A phenylalanine on a strand of the target sits beside a helix where small alanines alternate with charged side chains. The target is subunit F of a V-type sodium ATP synthase from Bacillota, or possibly one domain of it, and the binder is an antibody Fv with a heavy chain (HC) and a light chain (LC). The structures here are computed, as is every judgment about binding, and nothing is measured.

Target sequence: MKSVIISADNVTNLGMRLAGITGFVAKNEAEMRRAFKAATIDDTLGVVIITEEVFNTIKDEVTKHKDKGKKPLVVTIPGRKGLEDKDFLMKYIKGSIGIKVD

Starting binder: VH: EVQLVESGGGLVQPGGSLRLSCAASGFDFSKVVMHWVRQAPGKGLEWVASISPSRGSTSYADSVKGRFTISADTSKNTAYLQMNSLRAEDTAVYYCARGLDEDTDSLLFQVAMEYWGQGTLVTVSS VL: DIQMTQSPSSLSASVGDRVTITCRASQSIIILLAWYQQKPGKAPKLLIYSAKHLASGVPSRFSGSRSGTDFTLTISSLQPEDFATYYCQQLYVYHTFGQGTKVEIK

Structure prediction before any mutation:
């Protein structure tokens, strides 16, 4: 089962890449919507991780996906903590989905 | 049967203007995204512009932004590319293409360019 | 800007050979990649969309795969009609094409 993170900045994505999670930078709303939609149709993904900024921007599309109850599972993480405390972020993700990410 | 026919190409001087047309048939024009893609002689493909006729949304490559305008007339099933301030580097065969939409919930999630016209040549030369 | 680096620029192969063409995206595009075939004087023809899905009417000897930002088009057994130039295209932002791969048959 693979995971991806969608964030609005390279700092968060670099932190997740060092933790072994593939990152995807989306600079604006149109890119966020395209990235999220592409992730929902990628049948290799079990989990899509989005930052709070991304969630707040595309909330309608995220909610629509969650209402369908289909893979991938969507996890929202706090912004900016990813680079400052990788151990916290990894514990938060593992606790939220009950899956080992490493 | 899906058909796309480009027209309006020709010879034009630098700084001039030209309007290309893409007449479409065999599908509901209001439910697709239309694209213009160009190919300079002996060169590769370059995306130019896209339009969703139903939403009126447009997007452009940086190389043409501010000079080219894509538009559509759904009553005529026709997309247009208005090209202003033409430069020698705009010399190319211009194709129109119909997008492939994979997600029926959104109807406008483009994953490819499925049908292509045969192209119309634009030459920008003194 | 998303750059698509396509390799090789050209290749020669015999009928029956397995041919592999690669595109690398400069950033993640997830699965938003298409492959096209273009013969001289003709419009491009769609082969693969969403990285691995075969377009309608395309022979099963064509396949697509993905590893991260590396995308591969494979022709399992090259046929004489496969002489063409092949392009990848990302459809995430600005719909950029690779520079093309010319396949020549000996």
């Amino acid at each position: 089962m693979k995971s991806v993170i969608i964030s609005a900045d390279n700092v968060t994505n670099l932190g997740m890449r060092l933790a072994g999670i593939t990152g995807f930078v989306a600079k604006n709303e149109a890119e966020m919507r395209r990235a999220f939609k592409a992730a929902t149709i990628d049948d290799t993904l079990g989990v899509v991780i989005i930052t709070e900024e991304v969630f707040n921007t595309i909330k309608d599309e995220v909610t629509k996906h969650k209402d369908k109850g289909k893979k991938p599972l969507v996890v929202t993480i706090p912004g900016r903590k990813g680079l400052e405390d990788k151990d916290f972020l990894m514990k938060y993700i593992k606790g939220s989905i009950g899956i080992k990410v490493d | 049967e899906v058909q796309l026919v480009e027209s309006g190409g020709g010879l034009v001087q630098p700084g001039g203007s030209l309007r290309l047309s893409c007449a479409a048939s065999g599908f509901d024009f209001s439910k697709v995204v239309m694209h213009w893609v160009r190919q300079a002689p002996g060169k590769g493909l370059e995306w130019v512009a896209s339009i969703s006729p139903s939403r009126g949304s447009t997007s452009y490559a940086d190389s043409v932004k501010g000079r080219f305008t894509i538009s559509a007339d759904t009553s005529k099933n026709t997309a247009y590319l208005q090209m202003n301030s033409l430069r020698a580097e705009d010399t190319a065969v211009y194709y129109c293409a119909r997008g492939l939409d994979e997600d029926t919930d959104s109807l406008l999630f483009q994953v490819a360019m499925e049908y292509w016209g045969q192209g119309t040549l634009v030459t920008v030369s003194s | 800007d998303i750059q698509m680096t396509q390799s090789p620029s050209s290749l020669s192969a015999s009928v029956g050979d397995r041919v592999t063409i690669t595109c690398r995206a400069s950033q993640s595009i997830i699965i938003l990649l298409a492959w096209y075939q273009q013969k001289p004087g003709k419009a491009p023809k769609l082969l693969i969309y969403s990285a691995k899905h075969l377009a309608s009417g395309v022979p099963s000897r064509f396949s697509g795969s993905r590893s991260g930002t590396d995308f591969t088009l494979t022709i399992s057994s090259l046929q004489p009609e496969d002489f063409a130039t092949y392009y990848c295209q990302q459809l995430y932002v600005y719909h950029t094409f690779g520079q093309g791969t010319k396949v020549e048959i000996k």

Numbering runs sequentially along each chain, without an antibody numbering scheme. Binder residues carry HC or LC, and all others belong to the target. Each variant is built on the baseline, the best design so far, and compared with it.

In the starting model, CDR-L1 covers helix residues Ala35, Ala38, Ala39 and Ile41 and reaches the strand's Phe24. CDR-L3 meets Glu31 and Arg34, and CDR-H3 lies against Lys37. LC Arg66 and LC Lys52 form salt bridges with Asp42 and Asp43 in the loop after the helix.

The first variant has valine in place of LC Ile29, which grazes Phe24, and glutamine in place of LC Ile31, which rests on Ile41 and Asp42. The pair is computed to be unfavorable. No reliable pose emerges, so new contacts cannot be read. A polar amide may be a poor partner for Ile41, though the shorter valine could also matter.

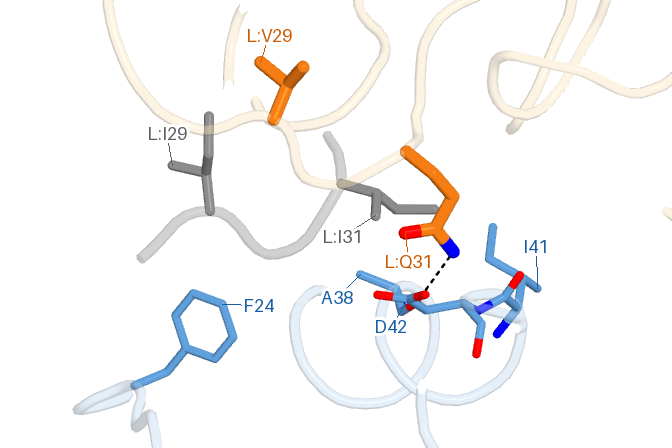
LC Ile29 to valine and LC Ile31 to glutamine, with old side chains in gray, new ones in orange, and target Phe24, Ala38, Ile41 and Asp42 in blue. Dashes in these pictures mark polar contacts in a single prediction; only those that persist from model to model count as bonds in the text.

Next come serine in place of HC Phe109, lysine in place of LC Ile29 and proline in place of LC Ile31. The phenylalanine lies against Lys37, Ala38 and Ile41, while the isoleucines brush Phe24 and cover Ile41 and Asp42, respectively. This set is predicted to destabilize the complex, and its placement is uncertain. Losing hydrophobic cover over the helix is a plausible cause.

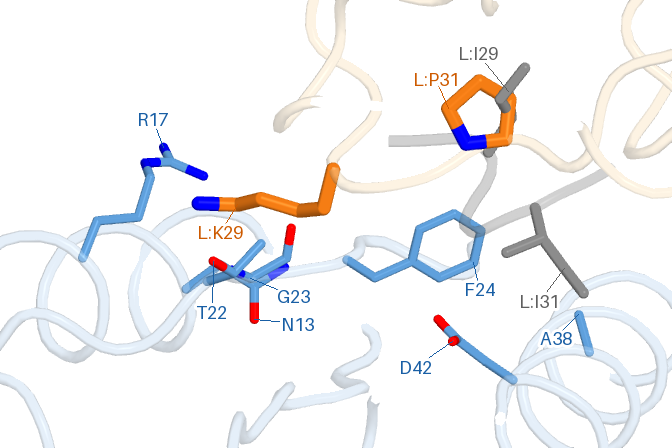
LC Lys29 and LC Pro31, overlaid on the baseline pose near target Phe24, Ala38 and Asp42.

Another variant puts threonine in place of HC Asp103, the salt-bridge partner of Lys37, glycine in place of LC Ser28, which touches Phe24, and tyrosine in place of LC Ile31, over Ile41 and Asp42. The combination is computed to be unfavorable, with no dependable pose. The lost charge pair, a looser loop or the bulky ring could each contribute.

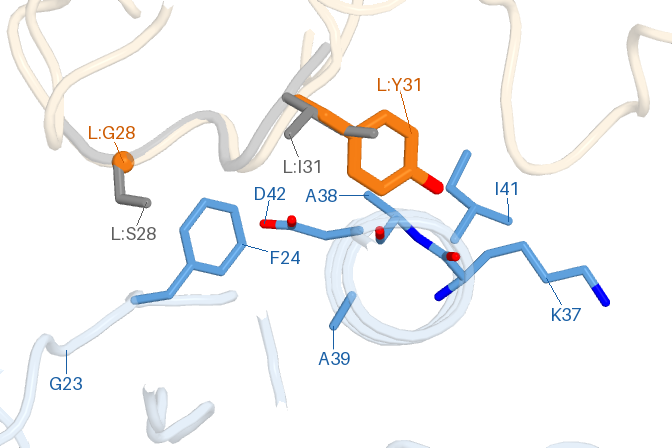
LC Gly28 and LC Tyr31, overlaid on the baseline pose near target Phe24, Ile41 and Asp42.

Isoleucine in place of LC Leu32, which contacts Ala38, is paired with arginine in place of LC Val93, which contacts Glu31. Together they are predicted to destabilize the complex. The model settles on no clear arrangement, so it cannot show which side chain fits poorly.

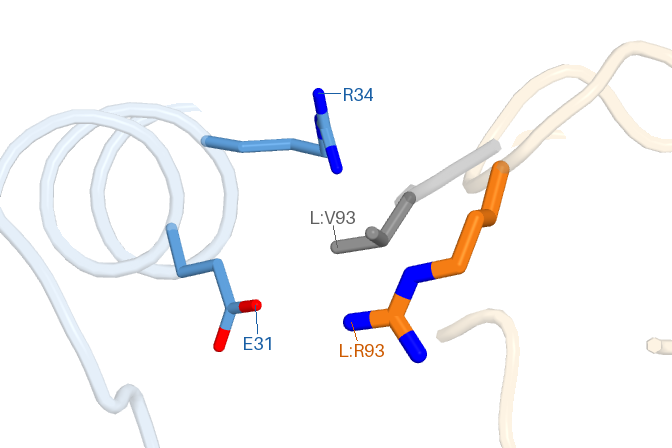
Arginine in place of LC Val93, with target Glu31 and Arg34.

Arginine in place of LC Val93, beside Glu31, now accompanies alanine in place of LC Tyr92. The tyrosine lies across Phe24, Glu31, Arg34 and Ala35, with hydrogen bonds to the Glu31 backbone and, through its own backbone, to Arg34. This variant is computed to be strongly favorable and becomes the baseline.

LC Ala92 keeps the contact with Phe24. LC Arg93 forms a salt bridge with Glu31, hydrogen-bonds to the Val25 backbone and lies along Lys27 despite their like charges. LC Ile31 gains Ala38 and LC Leu32 gains Arg34, while LC Ser28 and LC Ile30 draw back from Phe24 and HC Asp105 loses its salt bridge to Lys68. Removing the ring may give arginine room between strand and helix, although neither substitution is tested alone.

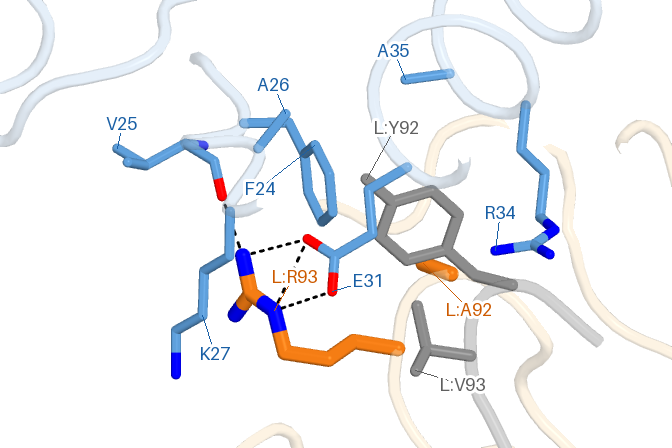
LC Tyr92 to alanine and LC Val93 to arginine, with target Phe24, Val25, Lys27, Glu31 and Arg34.

In CDR-H3, a variant has arginine in place of HC Asp103, lysine in place of HC Leu108 and phenylalanine in place of HC Val111. The aspartate now only skims Lys37, and the other two have no lasting target contact. The trio is predicted to stabilize the complex and is carried forward.

HC Phe111 lies on Arg34, Lys37 and Ala38, HC Arg103 rests against Arg33, and HC Lys108 stays clear of the target. HC Glu102 gains contact with Arg34, and its backbone and that of HC Thr104 hydrogen-bond to Lys37. An aromatic ring suits the aliphatic stems of arginine and lysine, which may explain part of this shared gain.

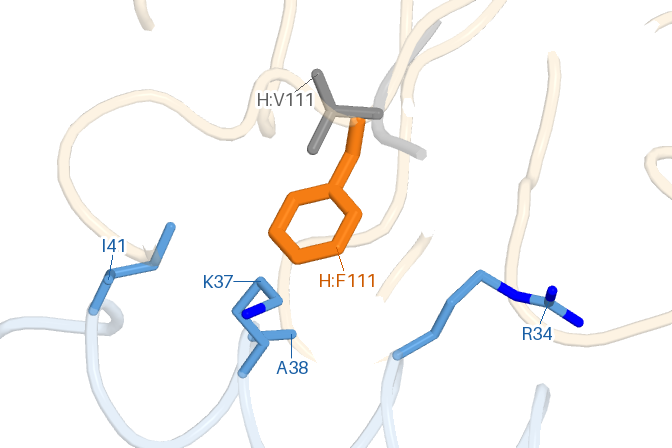
Phenylalanine in place of HC Val111, with target Arg34, Lys37, Ala38 and Ile41.

The next variant carries aspartate in place of HC Glu102, glycine in place of HC Ser106 and alanine in place of LC Ile30. The glutamate lies along Arg33 and forms a salt bridge with Arg34, the serine touches Ile41, and the isoleucine covers Ala35, Ala38, Ala39 and Asp42. The result is computed to be highly unfavorable, and no trustworthy pose remains. All three side chains shrink, so they may fall short of their partners.

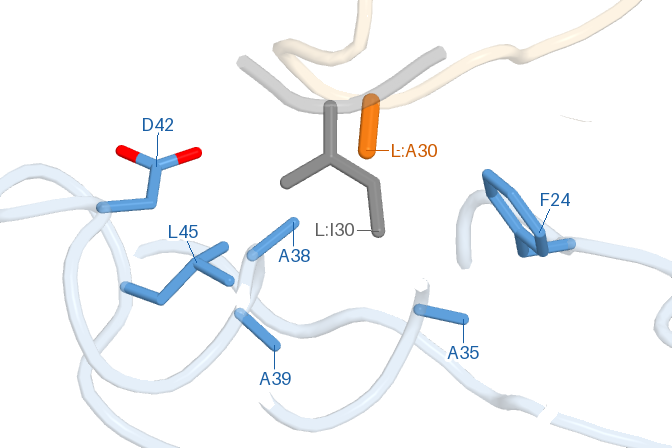
Alanine in place of LC Ile30, with target Ala35, Ala38, Ala39 and Asp42.

Lysine in place of HC Arg55, which pairs with Glu29 close to Arg33, comes with tryptophan in place of HC Phe111, on Arg34, Lys37 and Ala38, and proline in place of LC Ser28, which grazes Thr22, Gly23 and Phe24. The set is computed to be about neutral, and the baseline stands. HC Lys55 makes no lasting contact, HC Trp111 keeps only Arg34, and HC Glu102 loses its salt bridge. New packing by LC Pro28 on Thr22 and Gly23, and by HC Leu107 on Ile41, may compensate.

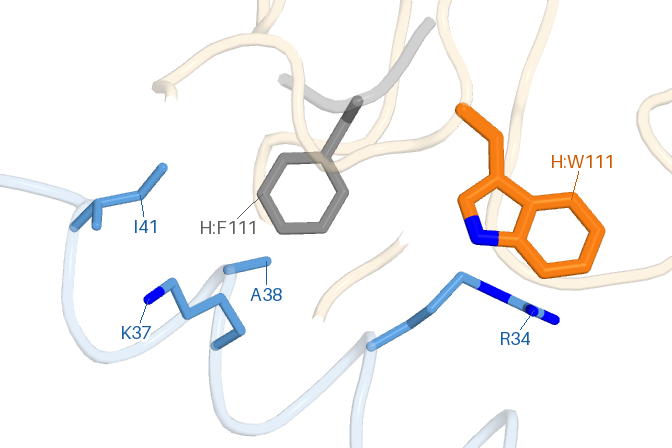
Tryptophan in place of HC Phe111, with target Arg34, Lys37 and Ala38.

Proline in place of HC Glu102, the partner of Arg34, joins valine in place of LC Ile31 and phenylalanine in place of LC Leu32. Both LC residues sit on Ala38, with the isoleucine also reaching Ile41 and Asp42 and the leucine reaching Arg34. A large destabilization is predicted, without a credible pose. Proline may distort CDR-H3, or the reshaped LC pair may no longer match the helix.

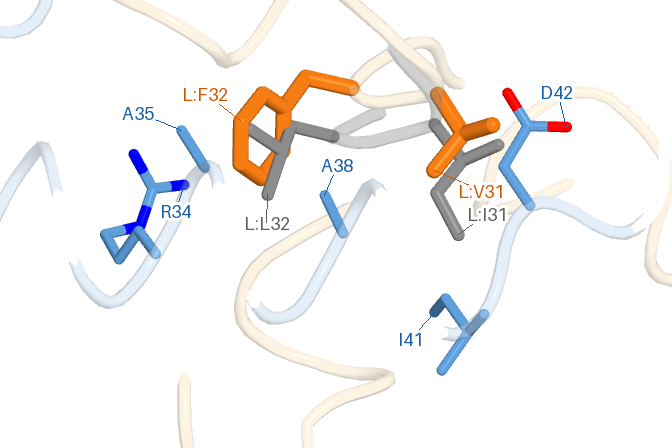
LC Ile31 to valine and LC Leu32 to phenylalanine, with target Arg34, Ala38, Ile41 and Asp42.

A further variant has serine in place of HC Arg55, paired with Glu29, glycine in place of HC Arg103, against Arg33, and threonine in place of LC Ile30, over the helix alanines. It is computed to be markedly unfavorable. The binder shifts, both new HC residues lack steady contacts, and HC Glu102 leaves Arg33 and Arg34. LC Thr30 only brushes Phe24 and Ala38, suggesting that a small polar side chain covers this nonpolar patch poorly.

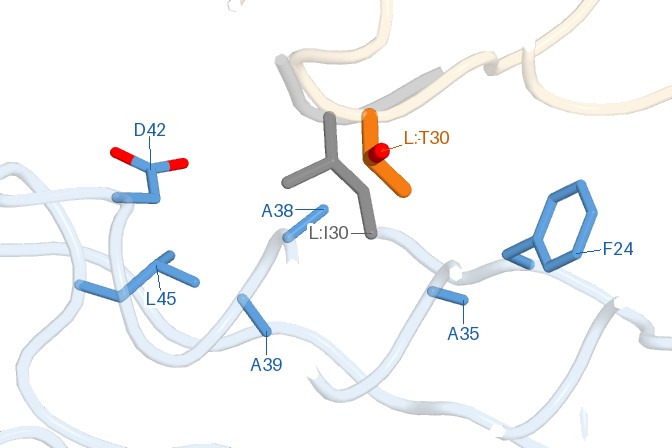
Threonine in place of LC Ile30, with target Phe24, Ala35, Ala38 and Ala39.

Isoleucine in place of HC Gln110, which has no regular target contact, is combined with tryptophan in place of LC Ala92, which touches Phe24 and hydrogen-bonds to Arg34 through its backbone. The pair is predicted to destabilize the complex. HC Ile110 stays off the target, while LC Trp92 adds contacts with Glu31 and Ala35. However, LC Arg93 stops packing on Glu31, LC Ile30 trades Ala39 for Phe24, and LC Leu91 loses a backbone hydrogen bond to Arg34. The ring seems to displace its neighbors.

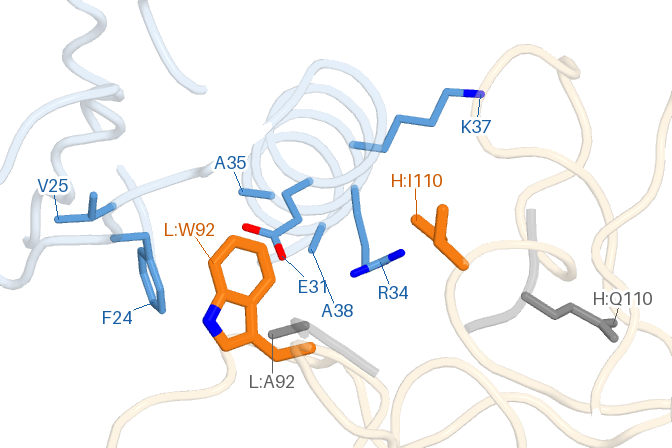
LC Ala92 to tryptophan and HC Gln110 to isoleucine, with target Phe24, Glu31, Arg34 and Ala35.

Then come leucine in place of HC Ser106, beside Ile41, tryptophan in place of LC Ile30, on the helix alanines, and valine in place of LC Leu32, on Arg34 and Ala38. These prove strongly unfavorable in the computation, which yields no firm pose. Tryptophan may be too large for the alanine patch, though either companion could share the blame.

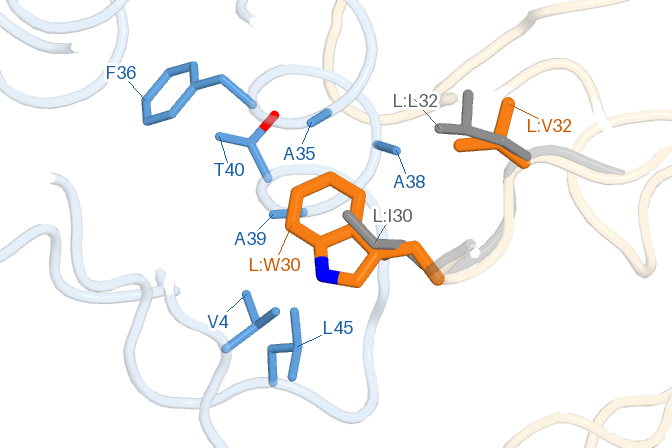
LC Trp30 and LC Val32, overlaid on the baseline pose near target Ala35, Ala38 and Ala39.

Three neighbors of Arg34 change together: tryptophan in place of HC Glu102, its salt-bridge partner, leucine in place of HC Phe111, which packs against it, and lysine in place of LC Ala92, whose backbone bonds to it. The complex is predicted to be greatly destabilized, and the binder's position is unresolved. Removing an acid and adding a base near this arginine may be electrostatically costly.

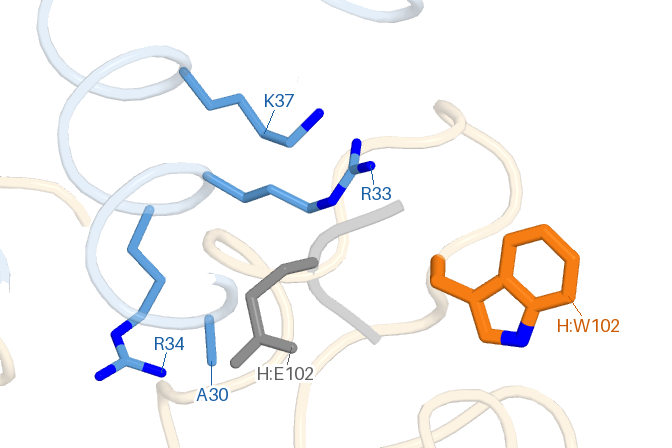
Tryptophan in place of HC Glu102, overlaid on the baseline pose near target Arg33, Arg34 and Lys37.

Tryptophan in place of LC Ala92, next to Phe24 and Arg34, returns with aspartate in place of HC Ser106, next to Ile41. This pairing is computed to be unfavorable. HC Asp106 loses touch with the target, and LC Trp92 spreads over Phe24, Glu31, Arg34 and Ala35. LC Ile30 again moves toward Phe24, this time giving up Ala35. Since both variants with this tryptophan fall behind, bulk here probably disturbs the seating of CDR-L1.

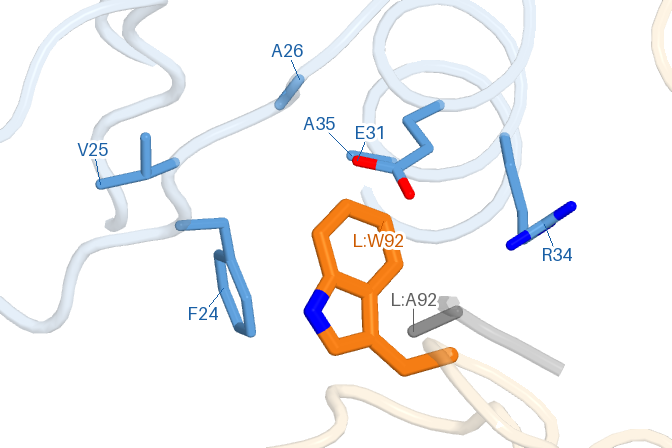
Tryptophan in place of LC Ala92, with target Phe24, Glu31, Arg34 and Ala35.

Leucine in place of HC Asp105, in faint contact with Lys37 and Lys68, accompanies glycine in place of LC Ser50, which has no consistent partner. Predicted stability is essentially unchanged, so the baseline is kept. HC Leu105 packs against Lys64 and HC Phe109 reaches Ile41, but the backbone hydrogen bonds to Lys37 disappear and HC Phe111 leaves Ala38. Gains and losses appear to cancel.

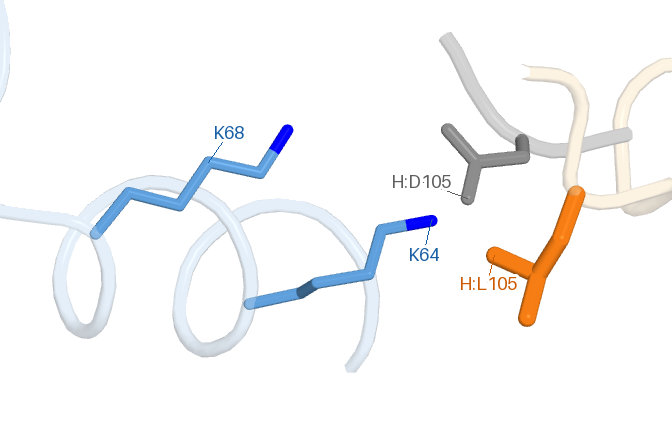
Leucine in place of HC Asp105, with target Lys64 and Lys68.

Glutamine in place of HC Glu102, paired with Arg34, is tried with methionine in place of HC Phe109, on Lys37, and glutamate in place of LC Ala92, by Phe24. The set is predicted to destabilize the complex severely, leaving no convincing pose. Glutamine removes a charge beside the basic helix face, and the new glutamate could repel Glu31, but these effects cannot be separated.

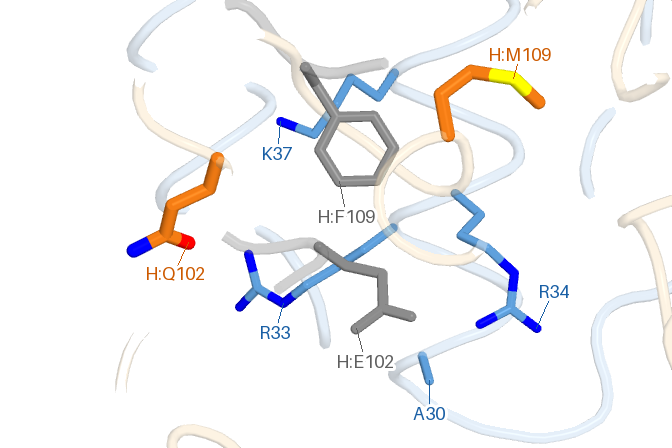
HC Gln102 and HC Met109, overlaid on the baseline pose near target Arg33, Arg34 and Lys37.

The best design overall carries LC Ala92, LC Arg93, HC Arg103, HC Lys108 and HC Phe111. It is computed to be far more favorable than the start, with a moderately confident interface.

Final binder: VH: EVQLVESGGGLVQPGGSLRLSCAASGFDFSKVVMHWVRQAPGKGLEWVASISPSRGSTSYADSVKGRFTISADTSKNTAYLQMNSLRAEDTAVYYCARGLDERTDSLKFQFAMEYWGQGTLVTVSS VL: DIQMTQSPSSLSASVGDRVTITCRASQSIIILLAWYQQKPGKAPKLLIYSAKHLASGVPSRFSGSRSGTDFTLTISSLQPEDFATYYCQQLARYHTFGQGTKVEIK

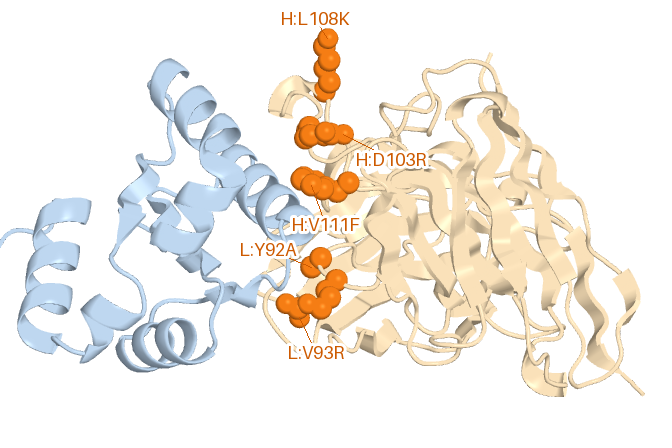
The whole final complex, with the target in pale blue, the binder in pale orange and side chains that differ from the start as orange spheres.

The predictions favor medium-sized aliphatic side chains over the target's helix, with LC Ile30, LC Ile31 and LC Leu32 covering the patch from Ala35 to Ile41. Between strand and helix, they favor a small residue at LC 92 beside an arginine at LC 93 that reaches Glu31 and the Val25 backbone. On the basic face formed by Arg33, Arg34 and Lys37, they favor an aromatic ring at HC 111 and glutamate at HC 102, although the glutamate's salt bridge can lapse without a net penalty. LC Arg66 and LC Lys52 supply positive charge to Asp42 and Asp43, but their contribution is untested.

The models argue against a bulky or charged residue at LC 92, against resizing or adding polarity to LC 30 through 32, and against replacing HC Glu102. Because every variant combines substitutions, these preferences are inferred from groups of changes. Peripheral positions such as HC 105 appear more tolerant.